The target was a Mut7-C RNAse domain-containing protein from unclassified Cenarchaeum.

Target sequence: MIMFAYYLQGVAAYCMYMTHKFLADSMVGDVARNMRMLGHDTEYYPHMTQYDTLQYATTTGRIILTKNQRLLKKGVCTIYATTTHGIMKKIVDTFGIATDIVVSKSRCSICNGEQRDMDGTRRQCILCGKIYWDGTHIEHMRQIAKTWWQSSRV

Starting minibinder: MSKEELKKEIMTLMDIYFSLFRILEGAQAQLRKNYKQKNAAAEANTGAGKKLQKALSKENKVLFKAGNATKKAIDKTFDEIKKLYKELQQ

Backbone model:
Amino acid sequence: MIMFAYYLQGVAAYCMYMTHKFLADSMVGDVARNMRMLGHDTEYYPHMTQYDTLQYATTTGRIILTKNQRLLKKGVCTIYATTTHGIMKKIVDTFGIATDIVVSKSRCSICNGEQRDMDGTRRQCILCGKIYWDGTHIEHMRQIAKTWWQSSRV
Amino acid sequence: MSKEELKKEIMTLMDIYFSLFRILEGAQAQLRKNYKQKNAAAEANTGAGKKLQKALSKENKVLFKAGNATKKAIDKTFDEIKKLYKELQQ
């Protein structure tokens, strides 16, 4: 293997490890919570304007998640649907995202923080301290997440 | 351009690419901090909070310009690397 082929292989490997990151618009805090529970870095600012949402997405490269059709602009990647379920289905279909909720891989639903193990059964957000565990709430959300695949049928 | 010259130029462009990426990450980190602070100020809905929002909006405009220029430079640098790599493979 020549040195430049190895060097470019390193750049390609870095790009292949980049995960998609999201920006939920001010109207879809529930979409942000769903995405964080699935383990995806999703920023959400309930007071962010439409203009700032577009500028922030352009600069950060984040994918906009929205119910607002006016956020479909050239130069940004936007997932638009009129319902939360529709947005989630489009994300799953577009990016092939796993819908399995794994608490050890989830992000804090409140602040988007990463979580660390507390005691083998509980996880704690490293930023805000909120505690999460695999209980009946998570199992309920797993049942909802299954519907994000089913709606692709006519 | 010789294969040795192509390899040296690709290595130089790779160093530039990673330096620009670090600069972009810095601008994005500051924007994240500013929007957290701006959002908190908007929620408080006070006169001092409105002044802070205005100041952060001005700073964010500068950060957007710098970040977007850095992104364009990154994209151009990466495109040149791809071009030279294709020449190297011939």
């Amino acid at each position: 293997m020549i040195m430049f082929a190895y060097y470019l292989q390193g750049v390609a490997a870095y790009c292949m490890y980049m995960t998609h990151k999201f920006l939920a618009d001010s109207m879809v805090g529930d979409v942000a919570r769903n995405m964080r529970m699935l383990g995806h870095d999703t920023e959400y600012y309930p007071h962010m304007t439409q203009y700032d949402t577009l500028q922030y997405a352009t600069t950060t490269g984040r994918i906009i998640l929205t119910k607002n059709q006016r956020l479909l602009k050239k130069g940004v990647c936007t997932i638009y649907a009129t319902t939360t379920h529709g947005i989630m289905k489009k994300i799953v279909d577009t990016f092939g995202i796993a819908t399995d909720i794994v608490v050890s891989k989830s992000r804090c639903s409140i602040c988007n923080g990463e979580q660390r193990d507390m005691d083998g059964t509980r996880r704690q957000c490293i930023l805000c301290g909120k505690i999460y565990w695999d209980g009946t709430h998570i199992e309920h959300m797993r049942q909802i997440a299954k519907t994000w695949w089913q709606s692709s049928r006519v | 351009m010789s294969k040795e010259e192509l390899k040296k130029e690709i290595m130089t462009l790779m160093d530039i690419y990673f330096s620009l990426f670090r600069i972009l990450e810095g601008a994005q980190a500051q924007l994240r901090k500013n929007y957290k602070q701006k959002n908190a100020a908007a929620e408080a809905n006070t006169g001092a909070g409105k002044k802070l929002q205005k100041a952060l909006s001005k700073e964010n405009k500068v950060l957007f310009k710098a970040g977007n220029a850095t992104k364009k430079a990154i994209d151009k640098t990466f495109d040149e690397i791809k071009k030279l790599y294709k020449e190297l493979q011939q």

All structures and binding outcomes described here were computed, and none was measured in an assay.

## Mutant 1

The binder received phenylalanine in place of Tyr35, a first-helix residue that lay against target Tyr45, Met48, Asp52 and Tyr56 and hydrogen-bonded to Asp52. This substitution gave tighter predicted binding, and the mutant became the current lead. The ring kept the same neighbours without the hydrogen bond, suggesting that the hydroxyl had not repaid the cost of leaving water.

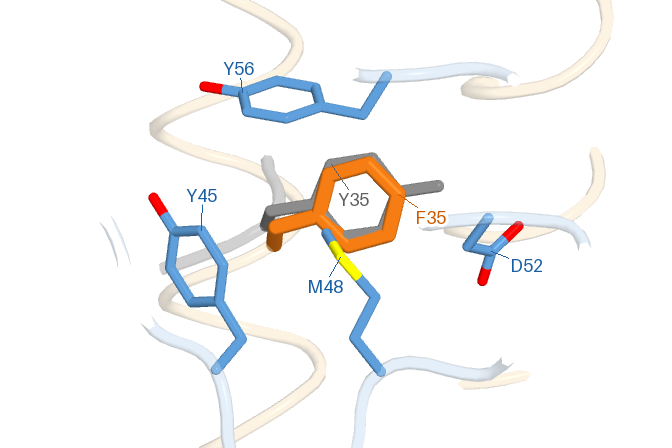
Phenylalanine (orange) in place of binder Tyr35 (gray), with target Tyr45, Met48, Asp52 and Tyr56 (blue). Here and below, any dashes link polar atoms that lie close in one sampled model; a bond that most other predictions lack is treated as absent in the text.

## Mutant 2

This mutant carried phenylalanine in place of Met14, alanine in place of Phe18, and tyrosines in place of Asn39 and Phe78. Met14 and Phe78 had touched target Tyr7, Phe18 target Met3, and Asn39 the target's Tyr45–His47 loop. Relative to the current lead, predicted binding deteriorated. The binder shifted, and although Tyr39 hydrogen-bonded to target Asp52, the bond to the target His47 backbone vanished and Ala18 lacked a steady partner. Either loss may have contributed.

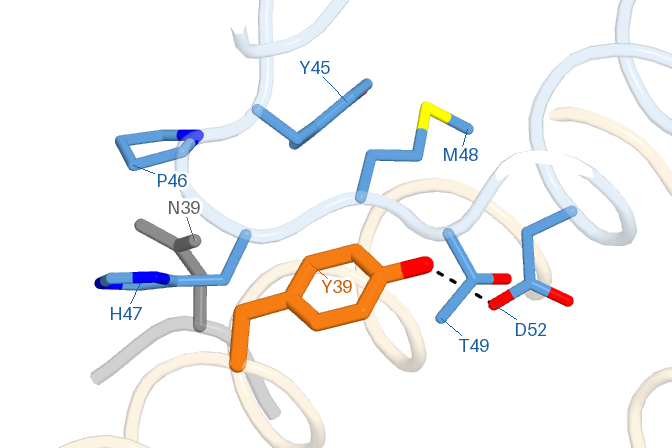
Tyrosine in place of binder Asn39, with target Tyr45, His47 and Asp52.

## Mutant 3

The first helix received glutamine in place of Tyr17, leucine in place of Arg32, glycine in place of Lys36 and glutamine in place of Glu43. The originals had, respectively, touched target Met3, salt-bridged target Glu43, grazed target Tyr45 and hydrogen-bonded to target His47. Modelling indicated greatly impaired binding. No reliable complex emerged, so the lost salt bridge and a helix weakened by glycine remained only possible causes.

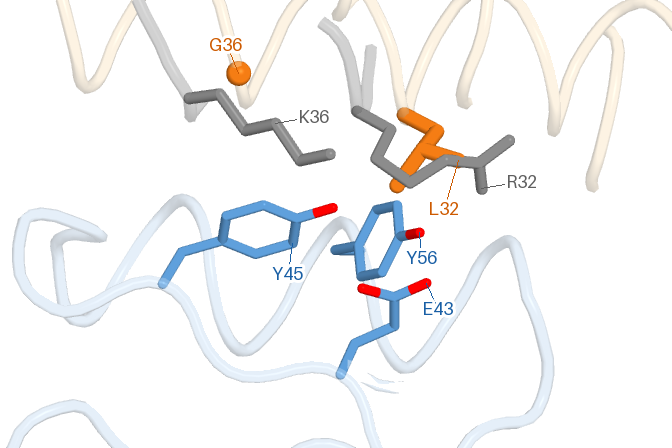
Leucine and glycine in place of binder Arg32 and Lys36, with target Glu43, Tyr45 and Tyr56.

## Mutant 4

Phenylalanine was introduced in place of binder Tyr17, which had touched target Met3. Predicted binding held steady, and the substitution was not kept. The binder moved and the ring met target Gly10 and Tyr14, apparently an even exchange of contacts.

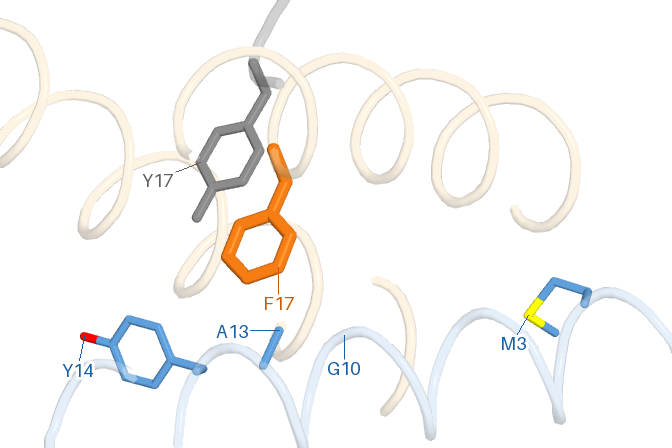
Phenylalanine in place of binder Tyr17, with target Met3, Gly10 and Tyr14.

## Mutant 5

The substitutions were tryptophan in place of Phe21, glycine in place of Asn39, glutamine in place of Lys71 and methionine in place of Phe78. Phe21 had lacked a steady partner, Asn39 and Lys71 had hydrogen-bonded to the target backbone at His47 and Thr58, and Phe78 had touched target Tyr7. Against the current lead, computed binding deteriorated. Gly39 only brushed target His47 and the other new residues made no lasting contact, so the combined losses were the likely cause.

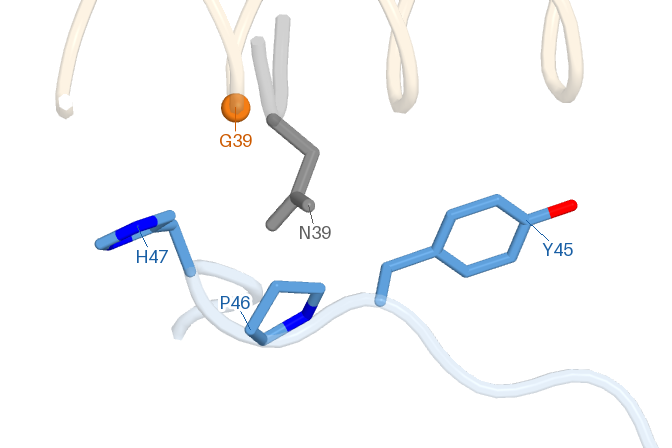
Glycine in place of binder Asn39, with target Tyr45, Pro46 and His47.

## Mutant 6

This mutant had histidine in place of Gln28, lysines in place of Phe35 and Asn39, and tryptophan in place of Tyr85. Gln28 had contacted target Thr59 and Thr60, Phe35 and Asn39 had covered the patch around target Tyr45, and Tyr85 had no steady partner. The prediction was severely impaired binding. The binder could not be placed reliably, though a charge at the largely hydrophobic site of Phe35 was plausibly costly.

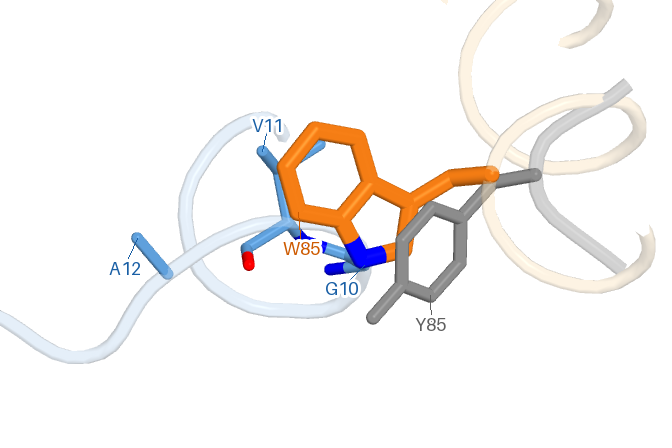
Tryptophan in place of binder Tyr85, overlaid on the earlier pose, with target Gly10, Val11 and Ala12.

## Mutant 7

The binder received phenylalanine in place of Tyr17, methionine in place of Lys36, and serines in place of Asn68 and the unengaged Tyr85. The first three had touched target Met3, grazed target Tyr45 and hydrogen-bonded to target Thr59, respectively. Together the substitutions gave looser predicted binding. The binder shifted, Ser68 scarcely reached target Thr59, and binder Gln28 and Lys71 lost their bonds to the nearby target backbone, which may explain the decline.

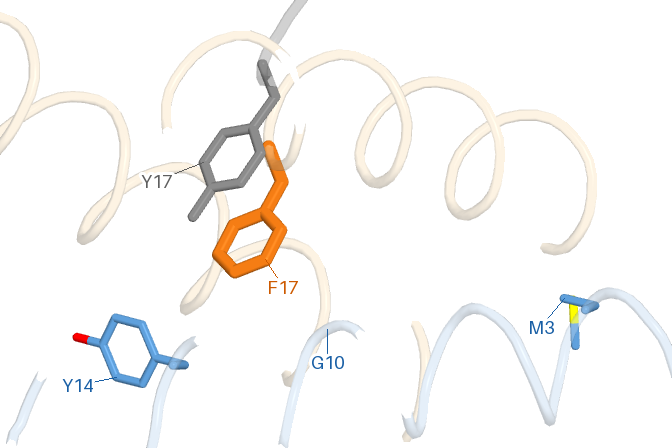
Phenylalanine in place of binder Tyr17, with target Met3, Gly10 and Tyr14.

## Mutant 8

Aspartate in place of Leu24 accompanied three second-helix substitutions: arginine in place of Lys71, histidine in place of Asp75 and glutamate in place of Lys82. Leu24 had grazed target Thr59, Lys71 had contacted target Thr58 and Thr59, and the others had no steady partners. Predicted binding improved, and this mutant became the current lead.

In a shifted pose, Asp24, Arg71 and His75 all lay against target Tyr17. Arg71 hydrogen-bonded to that tyrosine and the target Thr60 backbone, His75 to target Tyr14, and Glu82 to target Tyr7. Tyrosines offer both a ring for packing and a hydroxyl for bonding, which probably suited these polar side chains, although no substitution could be credited alone.

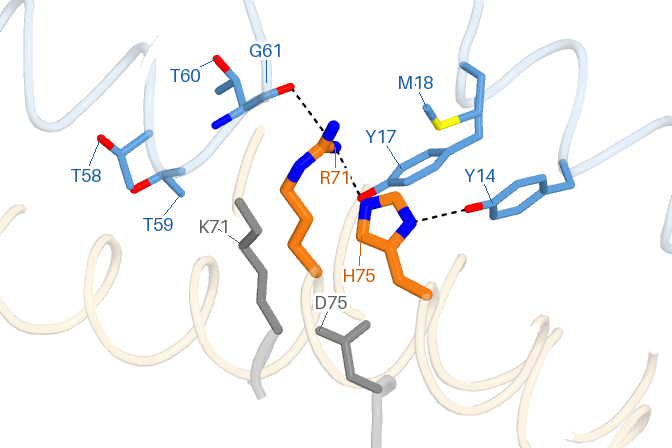
Arginine and histidine in place of binder Lys71 and Asp75, with target Tyr14, Tyr17, Met18 and Thr60.

## Mutant 9

Phenylalanine was again tried in place of binder Tyr17, which now lay against target Gly10 and Tyr14 and hydrogen-bonded to their backbone. Modelling indicated unaltered binding, and the current lead stood. Added packing against target Ala13 may have offset the lost bonds.

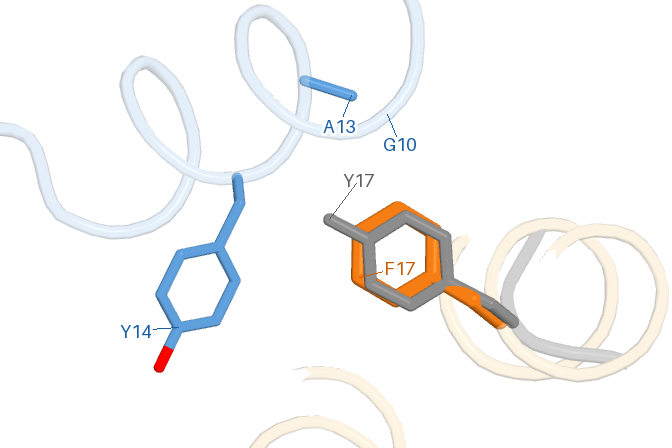
Phenylalanine in place of binder Tyr17, with target Gly10, Ala13 and Tyr14.

## Mutant 10

Tyrosine was put in place of binder Phe21, which now rested on target Ala13 and Tyr17. The result was looser predicted binding. Tyr21 held no steady contact, and the binder shifted, losing packing against target Met3 and Tyr6. The added hydroxyl probably fitted this nonpolar contact poorly.

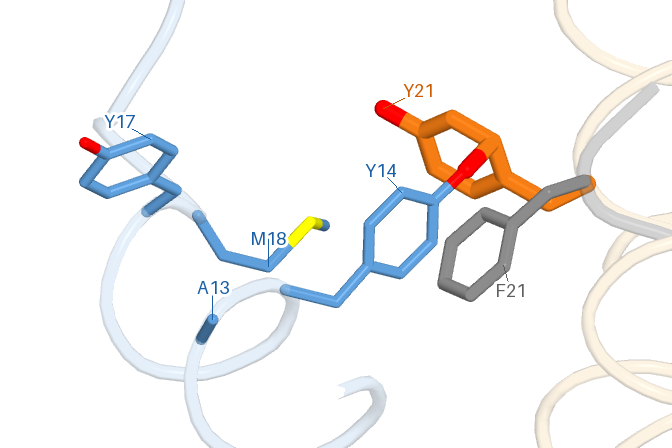
Tyrosine in place of binder Phe21, with target Ala13, Tyr14, Tyr17 and Met18.

## Mutant 11

Leucine in place of binder Phe21 altered the same contact with target Ala13 and Tyr17. Relative to the current lead, which was retained, predicted binding was about unchanged. Leucine still reached target Tyr17, suggesting that nonpolar character mattered more here than a ring.

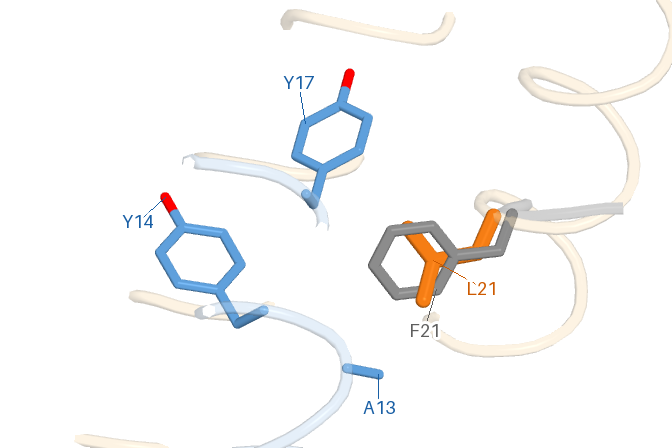
Leucine in place of binder Phe21, with target Ala13, Tyr14 and Tyr17.

## Mutant 12

This mutant had threonine in place of Gln28, which had rested against target Thr60. Computed binding was essentially unaltered, and the substitution was dropped. Threonine only grazed target Tyr56 and Thr60, so the glutamine's packing appeared dispensable.

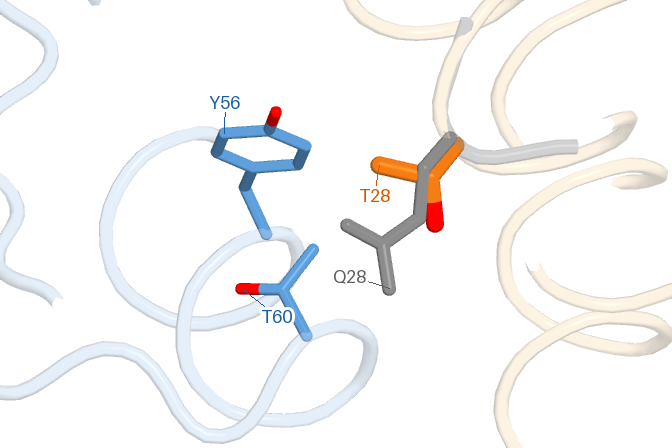
Threonine in place of binder Gln28, with target Tyr56 and Thr60.

## Mutant 13

Aspartate was introduced in place of binder Lys61, which had brushed target Tyr51. Predicted binding stayed level, leaving the current lead in place. A new hydrogen bond to that tyrosine brought no evident gain, perhaps because water competes well at an interface edge.

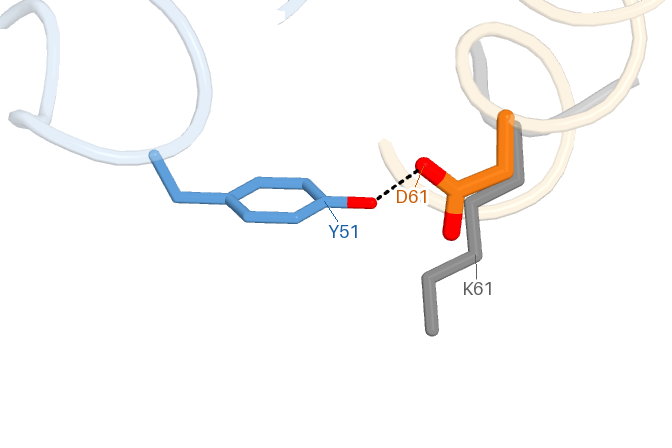
Aspartate in place of binder Lys61, with target Tyr51.

## Mutant 14

The binder received phenylalanine in place of Met11, which had lain against target Met3 and Tyr6. Predicted binding remained comparable to that of the current lead, and methionine was kept. The ring met the same partners, suggesting that either large nonpolar side chain served.

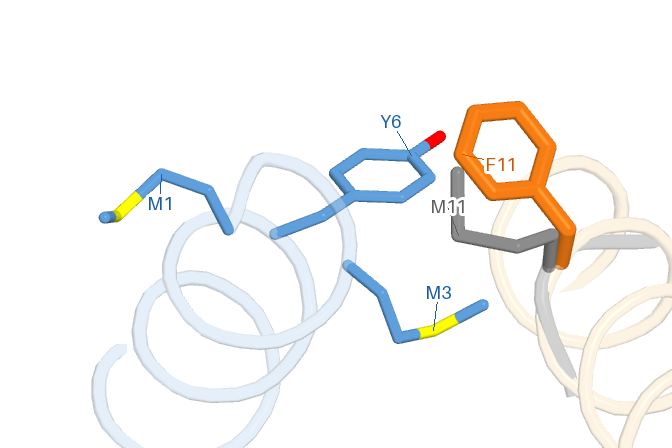
Phenylalanine in place of binder Met11, with target Met1, Met3 and Tyr6.

## Mutant 15

The substitutions were isoleucines in place of Asp24 and Phe78, tryptophan in place of Arg71 and alanine in place of Glu82. Asp24 and Arg71 had engaged target Tyr17, Phe78 target Val11 and Tyr14, and Glu82 target Tyr7. Modelling showed greatly impaired binding. Ile24 and Trp71 still met target Tyr17, but Ile78 and Ala82 disengaged. Lost hydrogen bonds to the target's tyrosines and lost ring packing probably both contributed.

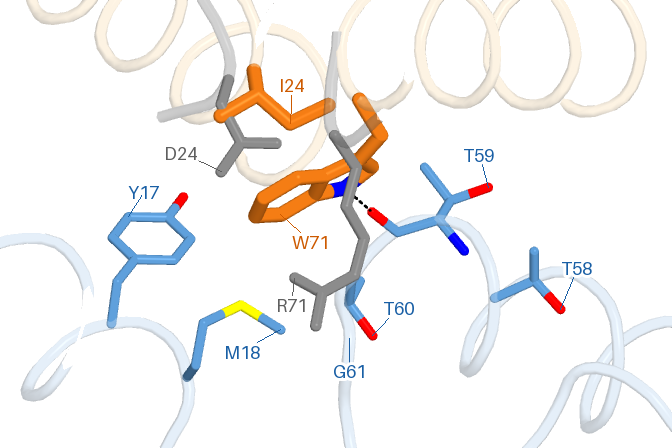
Tryptophan and isoleucine in place of binder Arg71 and Asp24, with target Tyr17, Met18, Thr59 and Thr60.

## Mutant 16

This mutant carried leucine in place of Met11, alanine in place of Lys36, histidine in place of Ala42 and isoleucine in place of Phe78. Their respective target partners had been Met3 and Tyr6, Tyr45 (marginally), His47, and Val11 and Tyr14. The combination gave looser predicted binding. His42 hydrogen-bonded to target His47, but the binder shifted and Leu11 and Ile78 lacked steady contacts, possibly because these branched side chains had less reach.

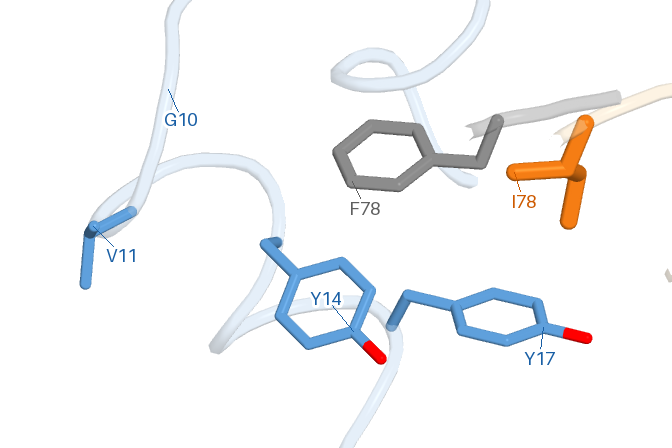
Isoleucine in place of binder Phe78, with target Val11 and Tyr14.

## Mutant 17

The first helix received valine in place of Tyr17, leucine in place of Phe18, histidine in place of Lys38 and tyrosine in place of Asn39. The two original rings had packed around target Gly10, Lys38 had salt-bridged target Asp52, and Asn39 had bonded to the target His47 backbone. Relative to the current lead, predicted binding deteriorated. Val17 and His38 disengaged and Leu18 kept only target Tyr6, losses that Tyr39's new hydrogen bonds to target Thr49 and Asp52 apparently did not offset.

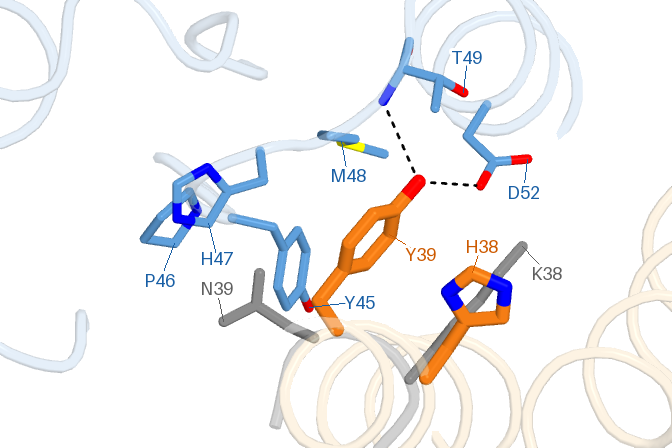
Tyrosine and histidine in place of binder Asn39 and Lys38, with target His47, Met48, Thr49 and Asp52.

## Best design and target preferences

Mutant 8 was best overall, with far better predicted binding than the start. It combined Phe35 with Asp24, Arg71, His75 and Glu82.

Final sequence: MSKEELKKEIMTLMDIYFSLFRIDEGAQAQLRKNFKQKNAAAEANTGAGKKLQKALSKENKVLFKAGNATRKAIHKTFDEIEKLYKELQQ

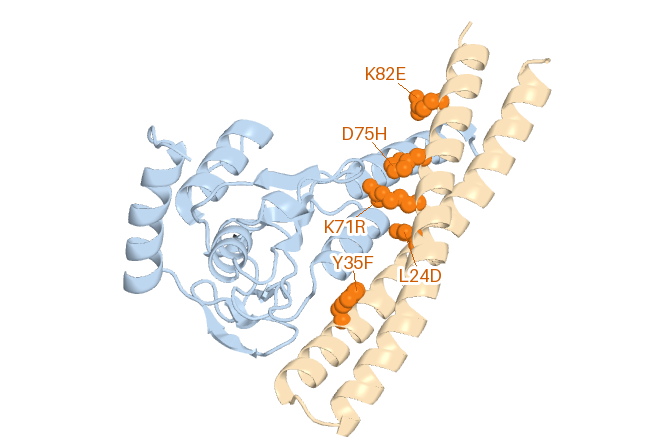
The final complex, with the target pale blue, the binder pale orange and the substituted side chains as orange spheres.

On the binder's first helix, the predictions favored phenylalanine at position 35 against target Tyr45, Met48 and Tyr56, the only gain traced to a single substitution. They also favored nonpolar packing at position 21, and accepted methionine or phenylalanine at 11 and tyrosine or phenylalanine at 17. Positions 28 and 61 tolerated the single changes tried.

Combined substitutions gave less direct support for keeping binder Phe18 and Phe78 against the target's first helix, Lys38 beside target Asp52, and asparagines at 39 and 68 for bonding to target His47 and Thr59. On the same basis, the predictions favored polar side chains that both packed against and hydrogen-bonded to target Tyr17, Tyr14 and Tyr7, as binder Arg71, His75 and Glu82 did. They disfavored tyrosine at position 21, and combinations that shortened the packing side chains or removed these polar contacts.